The binder covered a patch of beta strands and neighbouring loops on bacterial ferrous iron transport protein A, where hydrophobic side chains lay among a few polar and charged ones. Every structure and outcome here came from prediction rather than measurement, and real binding may differ.

The target: MEGRVVLLNGDMVGVRLNDSSYSVFRMIDQLKQVPVEIGDSFIGSLSTTGPQLLLHCRTQQWVEVRIKLARSQIAAKTKRFIRSSTPRLAH

The starting binder, a nanobody numbered sequentially along its chain: QVQLQESGGGLVQAGGSLRLSCAASGSTFNIKATTWYRQAPGKQREWVATMFSNGGTQYASSVEGRFTLSRDNAKNTVYLQMNSLKPEDTAVYYCNLYKDGRSYWGQGTQVTVSS

Folding the sequences together gives this model.
């Protein structure tokens, strides 16, 4: 499954999936500095909550993440969820 | 320390088939993902397909329906079955293992598809 980055807040990433739903994950590998940008693609199990291993396509780096919100049909809920989360990378 | 051996590349006519192998040896415990990439001359290396440790597979849209991953756990080998080959599939194919936070790369195997 592929997700395209549409929202960013620190280490929180919101992606639009192939079925036009949305998922949100937190990057948890603090030793890697993967430069995530709007429009980037991630590949992996984006529709299952919990720990997942994703491929960041542009850098070809594997990123360990936690899927926080899976397959939300509502963009506003996805945006609100990301804004309410505390960024870990800011510290 | 894990080592990779890619094999199965060669010259084939368009519409033909090849099966690539990525054989892992050494410390093969806890491999989280096995991935095929390809690189044509003058192009960036592109992702082709991934098999995850749970057996799940994912394919690039350009190869989906034509390429199939499989594995033989007894041999620590992942296979890429490539059917309905096209000239645009011509590239060096690289295997990558993700293990213990690190990527391990093979040397590549050449696939050439003649029209």
């Amino acid at each position: 499954m592929e997700g395209r980055v549409v929202l960013l807040n620190g280490d929180m990433v919101g992606v639009r999936l192939n079925d036009s739903s949305y998922s949100v994950f937190r990057m948890i590998d603090q030793l890697k500095q993967v430069p995530v940008e709007i429009g980037d693609s991630f590949i992996g199990s984006l529709s299952t909550t919990g720990p997942q291993l994703l491929l960041h396509c542009r850098t070809q780096q594997w990123v360990e993440v936690r899927i926080k919100l899976a397959r939300s049909q509502i963009a506003a809920k996805t945006k609100r969820f990301i804004r309410s989360s505390t960024p870990r990378l800011a510290h | 320390q894990v080592q990779l051996q890619e094999s199965g590349g060669g010259l084939v006519q368009a519409g033909g088939s090849l099966r690539l192998s990525c054989a892992a040896s050494g410390s093969t415990f806890n491999i989280k993902a096995t991935t095929w990439y390809r690189q044509a001359p003058g192009k960036q290396r592109e992702w082709v397909a991934t098999m995850f440790s749970n057996g799940g597979t994912q394919y690039a849209s350009s190869v989906e329906g034509r390429f199939t991953l499989s594995r033989d756990n007894a041999k620590n080998t992942v296979y890429l079955q490539m059917n309905s080959l096209k000239p645009e599939d011509t590239a060096v194919y690289y295997c990558n293992l993700y293990k213990d936070g690190r990527s391990y790369w093979g040397q590549g195997t050449q696939v050439t598809v003649s029209s």

The target's Trp62 was surrounded by residues from all three of the binder's CDR loops. The binder's framework helped too: Trp47 lay against the target's Ile43 and Leu55, while Tyr37 and Arg45 met its Gln60. Each variant was compared with the parent, the best design up to that point.

## Positions 33 and 101

We begin with alanine 33 to serine in CDR1 and glycine 101 to arginine in CDR3. Ala33 had rested on the target's Trp62, and the backbone of Gly101 had hydrogen-bonded to the target's Lys32. The predicted consequence was weakened binding. The variant could not be placed reliably, though a hydroxyl may have suited the ring less than a plain methyl did.

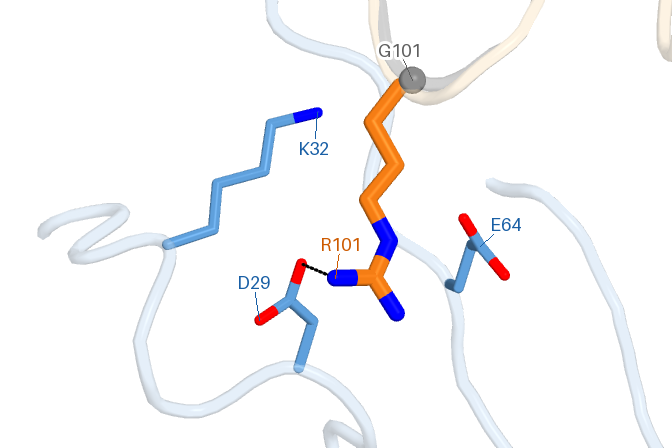
Glycine 101 to arginine near the target's Asp29, Lys32 and Glu64, with the old side chain gray, the new one orange and target residues blue. In every panel, a dashed line is a polar contact in that particular model; some don't hold up in repeat predictions, and the text doesn't count them.

## Positions 50 and 52

Threonine 50 to alanine came with phenylalanine 52 to methionine. Both CDR2 residues had pressed against the target's Trp62. Predicted binding trailed that of the parent. The pose was uncertain, but shrinking one neighbour and removing the other's ring plausibly left Trp62 less covered.

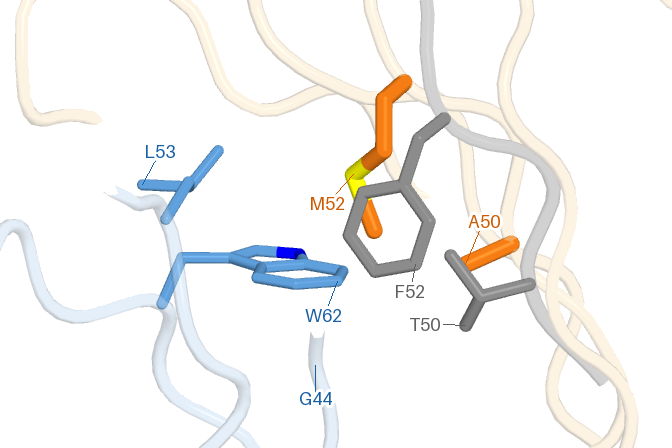
Phenylalanine 52 to methionine and threonine 50 to alanine, with the target's Gly44, Leu53 and Trp62.

## Positions 58 and 98

Here the mutations were glutamine 58 to aspartate and tyrosine 98 to serine. In CDR2, Gln58 had touched the target's Met1, Ile43 and Gly44, hydrogen-bonding to the backbone of Met1 and Gly44. In CDR3, Tyr98 had lain on the target's Leu53 and Trp62 and hydrogen-bonded to its Lys32. This variant was predicted to bind less strongly. No dependable pose emerged; short polar groups may have served these greasy sites poorly.

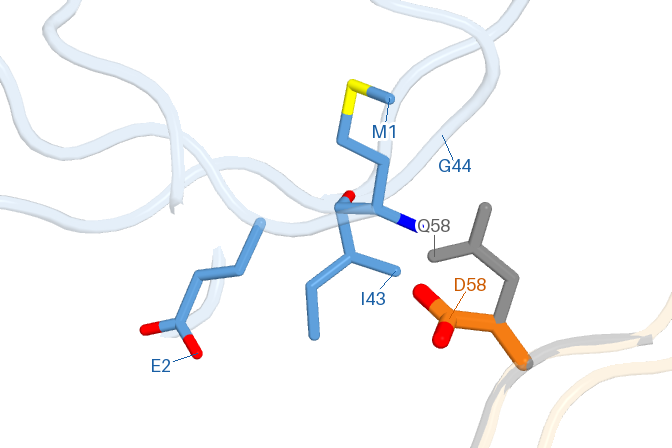
Glutamine 58 to aspartate, laid onto the parent's pose beside the target's Met1, Ile43 and Gly44.

## Positions 96 and 101

Two CDR3 mutations followed, asparagine 96 to tryptophan and glycine 101 to proline. Asn96 had only grazed the target's Trp62, and Gly101 had made the backbone hydrogen bond. This sequence was predicted to bind more loosely. Its placement was unclear, but tryptophan might have crowded the site, or proline constrained the loop.

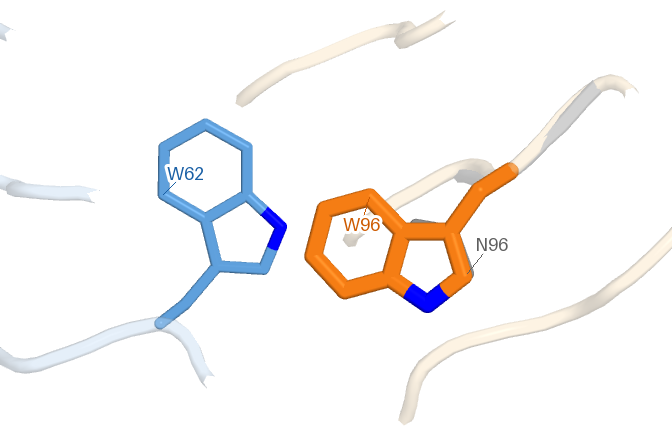
Asparagine 96 to tryptophan, laid onto the parent's pose beside the target's Trp62.

## Positions 50 and 98

Consider threonine 50 to asparagine with tyrosine 98 to arginine, replacing two residues that had leaned on the target's Trp62. Predicted affinity fell below the parent's. There was no trustworthy pose to inspect. Both mutations added polarity around the ring, and arginine might also have repelled the target's Lys32.

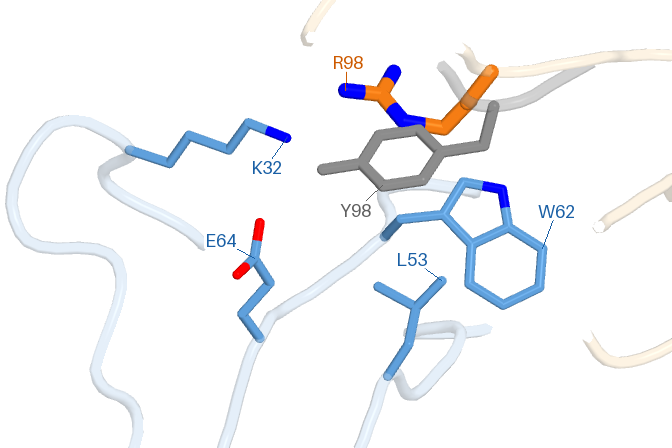
Tyrosine 98 to arginine, laid onto the parent's pose among the target's Lys32, Leu53, Trp62 and Glu64.

## Positions 98 and 103

Tyrosine 98 to tryptophan was paired with serine 103 to glycine, also in CDR3. Tyr98 had spanned the target's Lys32, Leu53 and Trp62, whereas Ser103 had merely brushed Trp62. The predicted verdict was worse binding. With the pose unresolved, we can only suspect that another aromatic ring could not match tyrosine's shape and hydroxyl.

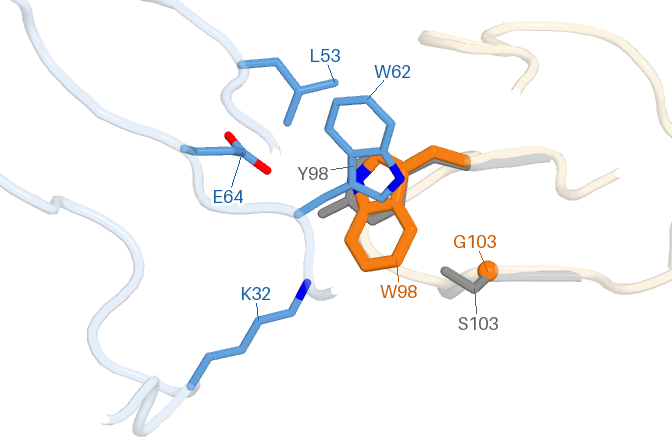
Tyrosine 98 to tryptophan and serine 103 to glycine, laid onto the parent's pose by the target's Lys32, Leu53, Trp62 and Glu64.

## Positions 98 and 103 again

Tyrosine 98 to valine, again with serine 103 to glycine, altered the same contacts. The expected consequence was weaker binding, and the pose was again uncertain. Valine lacks tyrosine's reach and hydroxyl, but the shared glycine could have contributed to both results. The starting design remained the parent.

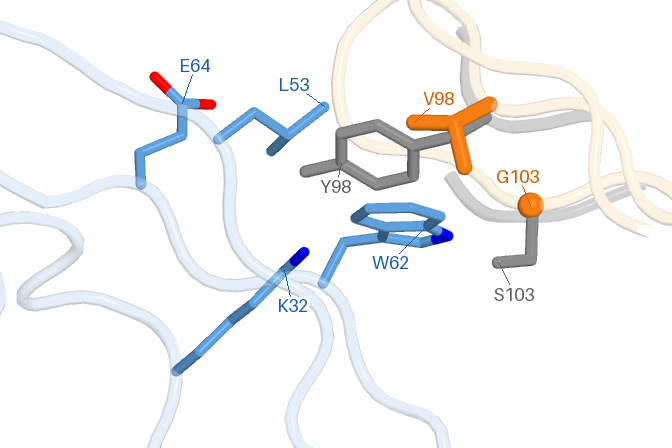
Tyrosine 98 to valine and serine 103 to glycine, laid onto the parent's pose by the target's Lys32, Leu53, Trp62 and Glu64.

## Positions 52 and 101

Next came phenylalanine 52 to tryptophan and glycine 101 to lysine. Phe52 had contacted only the target's Trp62, and Gly101 its Lys32. Predicted binding surpassed that of the parent, and both mutations were carried forward.

Trp52 now spread across the target's Ile43, Gly44, Leu53 and Trp62. Lys101 lay against the target's Glu64 in place of the old backbone bond, and the binder's Asn96 gained a hydrogen bond to Trp62. The broader ring probably buried more hydrophobic surface, although neither mutation was tested alone.

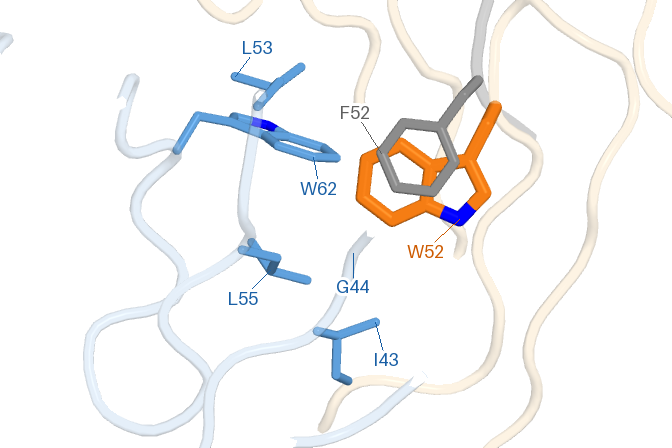
Phenylalanine 52 to tryptophan, with the target's Ile43, Gly44, Leu53, Leu55 and Trp62.

## Positions 52 and 96

Tryptophan 52 to asparagine and asparagine 96 to phenylalanine replaced that broad ring and the hydrogen-bonding partner of the target's Trp62. This variant was expected to bind far less strongly. It had no convincing pose; a small amide presumably could not cover the patch, and a ring at 96 may not have fitted.

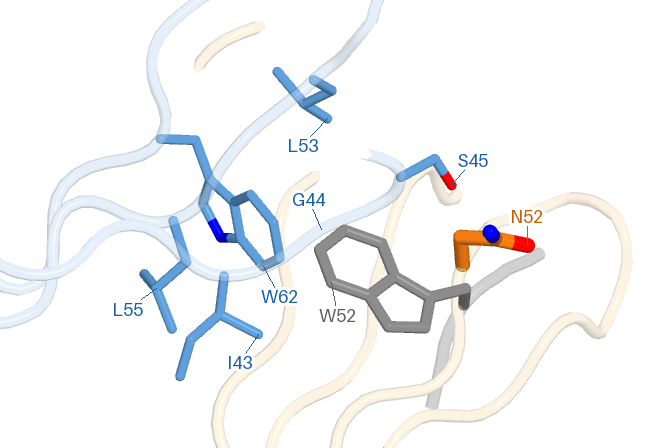
Tryptophan 52 to asparagine, with the target's Ile43, Gly44, Leu53 and Trp62.

## Positions 28 and 58

Threonine 28 to serine in CDR1 accompanied glutamine 58 to methionine. Thr28 had made no lasting contact. Gln58 had touched the target's Met1 and Ile43 and hydrogen-bonded to the Met1 backbone. This sequence was predicted to bind much more tightly and became the parent.

Ser28 also stayed clear of the target, while Met58 lay on Met1 and Ile43 without the hydrogen bond. Elsewhere, the binder's Trp52 gained a hydrogen bond to the target's Leu53 backbone, and its Lys101 drew back from Glu64. A flexible, nonpolar chain plausibly suited those two hydrophobic neighbours better than an amide, though a role for Ser28 was not excluded.

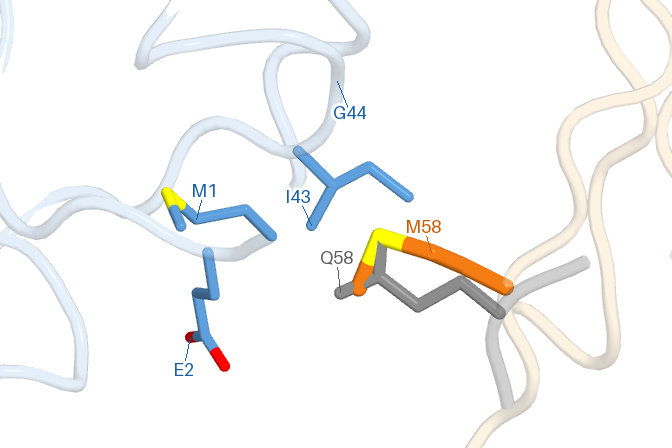
Glutamine 58 to methionine, with the target's Met1, Ile43 and Gly44.

## Positions 35 and 96

Now take threonine 35 to serine in CDR1, with asparagine 96 to serine. Thr35 had skimmed the target's Trp62, and Asn96 had hydrogen-bonded to it. Predicted affinity dropped relative to the parent. Ser35 still skimmed the ring, but Ser96 made no stable contact, perhaps because it was too short.

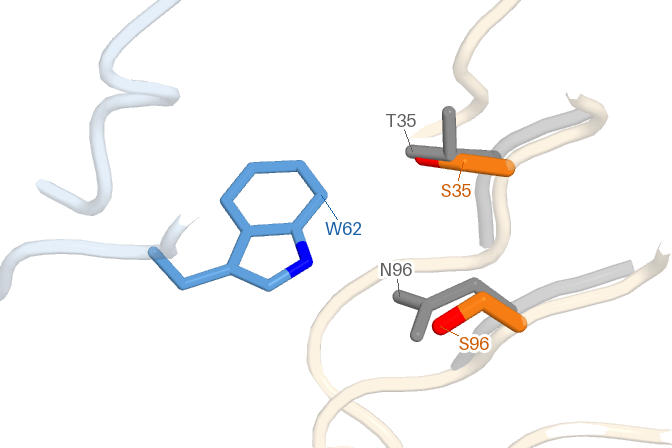
Threonine 35 to serine and asparagine 96 to serine, beside the target's Trp62.

## Positions 52 and 101 again

Tryptophan 52 to phenylalanine came with lysine 101 to serine. Trp52 had covered its patch and bonded to the target's Leu53 backbone, while Lys101 had only grazed Glu64. The prediction was far worse binding.

Phe52 kept just Leu53 and Trp62, and Ser101 brushed the target's Asp29, Lys32 and Glu64. The binder's Asn96 lost its hydrogen bond, although its Lys32 gained a salt bridge to Glu64 and its Met58 reached Gly44. Those gains apparently could not offset a smaller ring with no NH to donate.

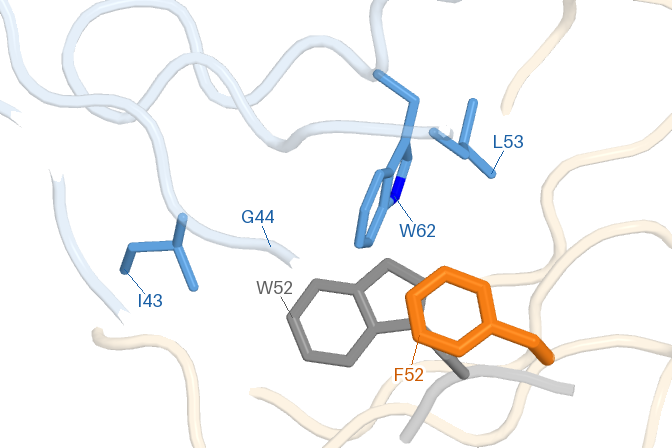
Tryptophan 52 to phenylalanine, with the target's Ile43, Gly44, Leu53 and Trp62.

## Positions 52 and 58

Tryptophan 52 to leucine and methionine 58 to phenylalanine changed two residues that had shared the target's Ile43. The modelled consequence was weakened binding. Leu52 reached only Trp62, and Phe58 touched Ile43 and Gly44 but not Met1. The binder also lost hydrogen bonds from Asn96 to Trp62 and from Tyr98 to Glu64. Hydrophobicity alone seemed insufficient without the matching shape.

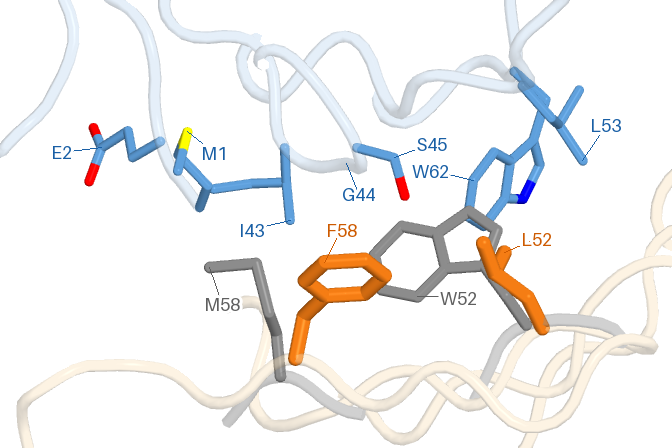
Tryptophan 52 to leucine and methionine 58 to phenylalanine, with the target's Met1, Ile43, Gly44, Leu53 and Trp62.

## Positions 32 and 58

Lysine 32 to leucine, in the binder's CDR1, was combined with methionine 58 to leucine. That lysine had lightly touched the target's Leu53, and Met58 had rested on Met1 and Ile43. Computed binding fell short of the parent's. Yet Leu32 settled against Leu53 and Leu58 kept both partners, so the contacts did not explain the result.

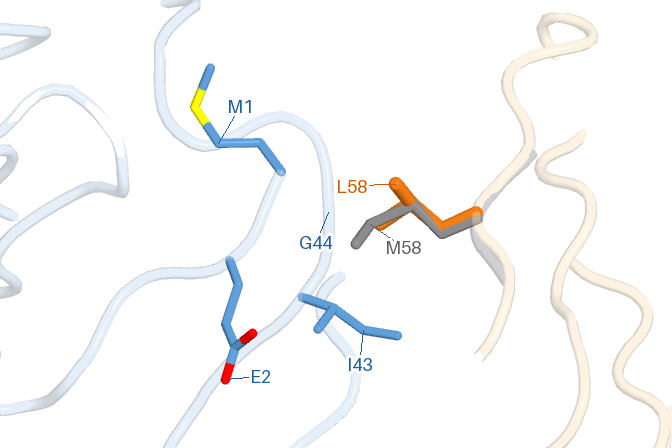
Methionine 58 to leucine, with the target's Met1, Ile43 and Gly44.

## Positions 32 and 52

Lysine 32 to tyrosine and tryptophan 52 to glutamine replaced the binder's light touch on the target's Leu53 and its wide contact from Ile43 to Trp62. This variant was predicted to bind much less strongly. No reliable pose was found, but, as with asparagine, an amide at 52 likely left the hydrophobic patch poorly covered.

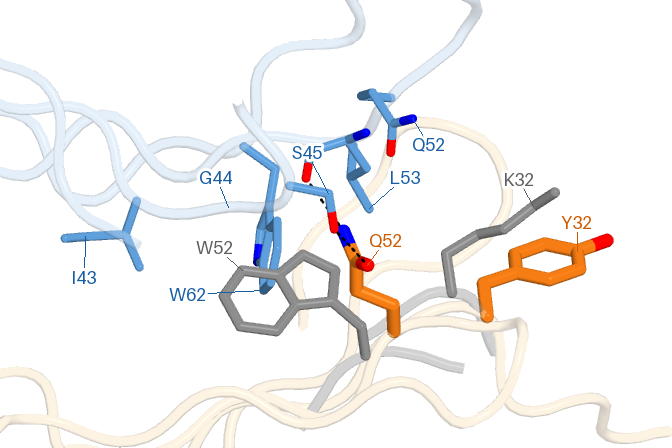
Tryptophan 52 to glutamine and lysine 32 to tyrosine, with the target's Ile43, Gly44, Leu53 and Trp62.

## Positions 32 and 56

Lysine 32 to arginine was joined by glycine 56 to isoleucine in CDR2. The binder's Lys32 had grazed the target's Leu53, and Gly56 had made no consistent contact. This sequence was predicted to bind more tightly, and both mutations were kept.

Arg32 lay along Leu53 and formed a salt bridge with the target's Glu64, while Ile56 just reached Ser45. The binder's Met58 added Gly44, though Asn96 lost its hydrogen bond and Tyr98 its packing against Glu64. Arginine's long stem and charged tip plausibly served both neighbours at once, but Ile56 may have contributed.

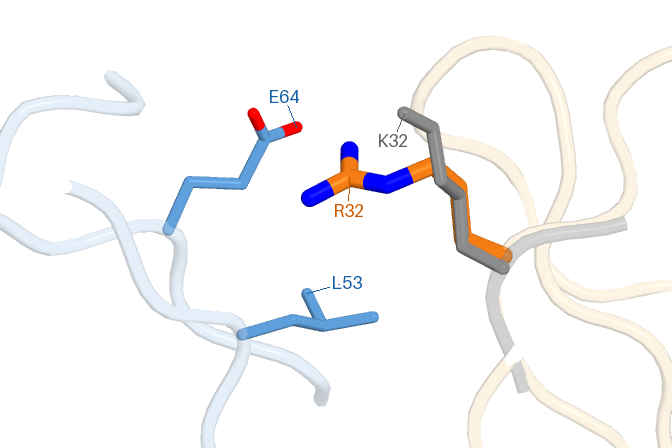
Lysine 32 to arginine, with the target's Leu53 and Glu64.

## What the target wanted

That variant was the best overall, with a confidently modelled interface and predicted binding far better than at the start. It carried Ser28, Arg32, Trp52, Ile56, Met58 and Lys101.

Its sequence: QVQLQESGGGLVQAGGSLRLSCAASGSSFNIRATTWYRQAPGKQREWVATMWSNGITMYASSVEGRFTLSRDNAKNTVYLQMNSLKPEDTAVYYCNLYKDKRSYWGQGTQVTVSS

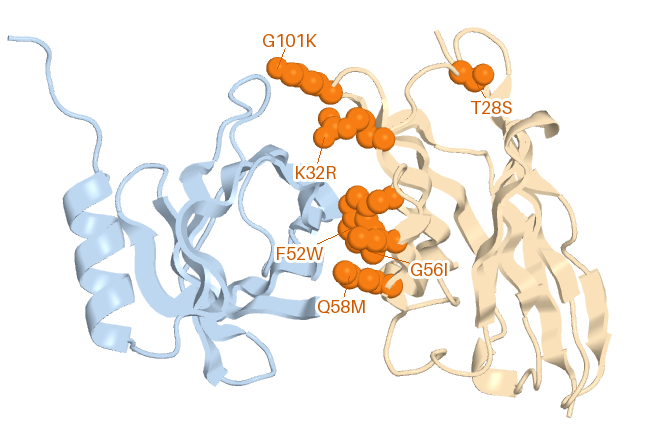
The final complex, with the target pale blue, the binder pale orange and side chains that differ from the start as orange spheres.

Mutations always came in pairs, so lessons about single positions remain inferences. The predictions favored tryptophan at binder position 52, covering the target's Ile43, Gly44, Leu53 and Trp62 and bonding to the Leu53 backbone. They favored flexible, nonpolar methionine at 58, against Met1 and Ile43. Around the target's Leu53 and Glu64, they favored side chains with a packing surface and a polar tip: arginine at 32 and tyrosine at 98.

The binder's Ala33 and Thr50 stayed against Trp62, and its framework contacts through Tyr37, Arg45 and Trp47 persisted untested. The predictions argued against smaller or polar replacements for Trp52, a charge at 58, bulky rings at 96, and every substitute tried for Tyr98.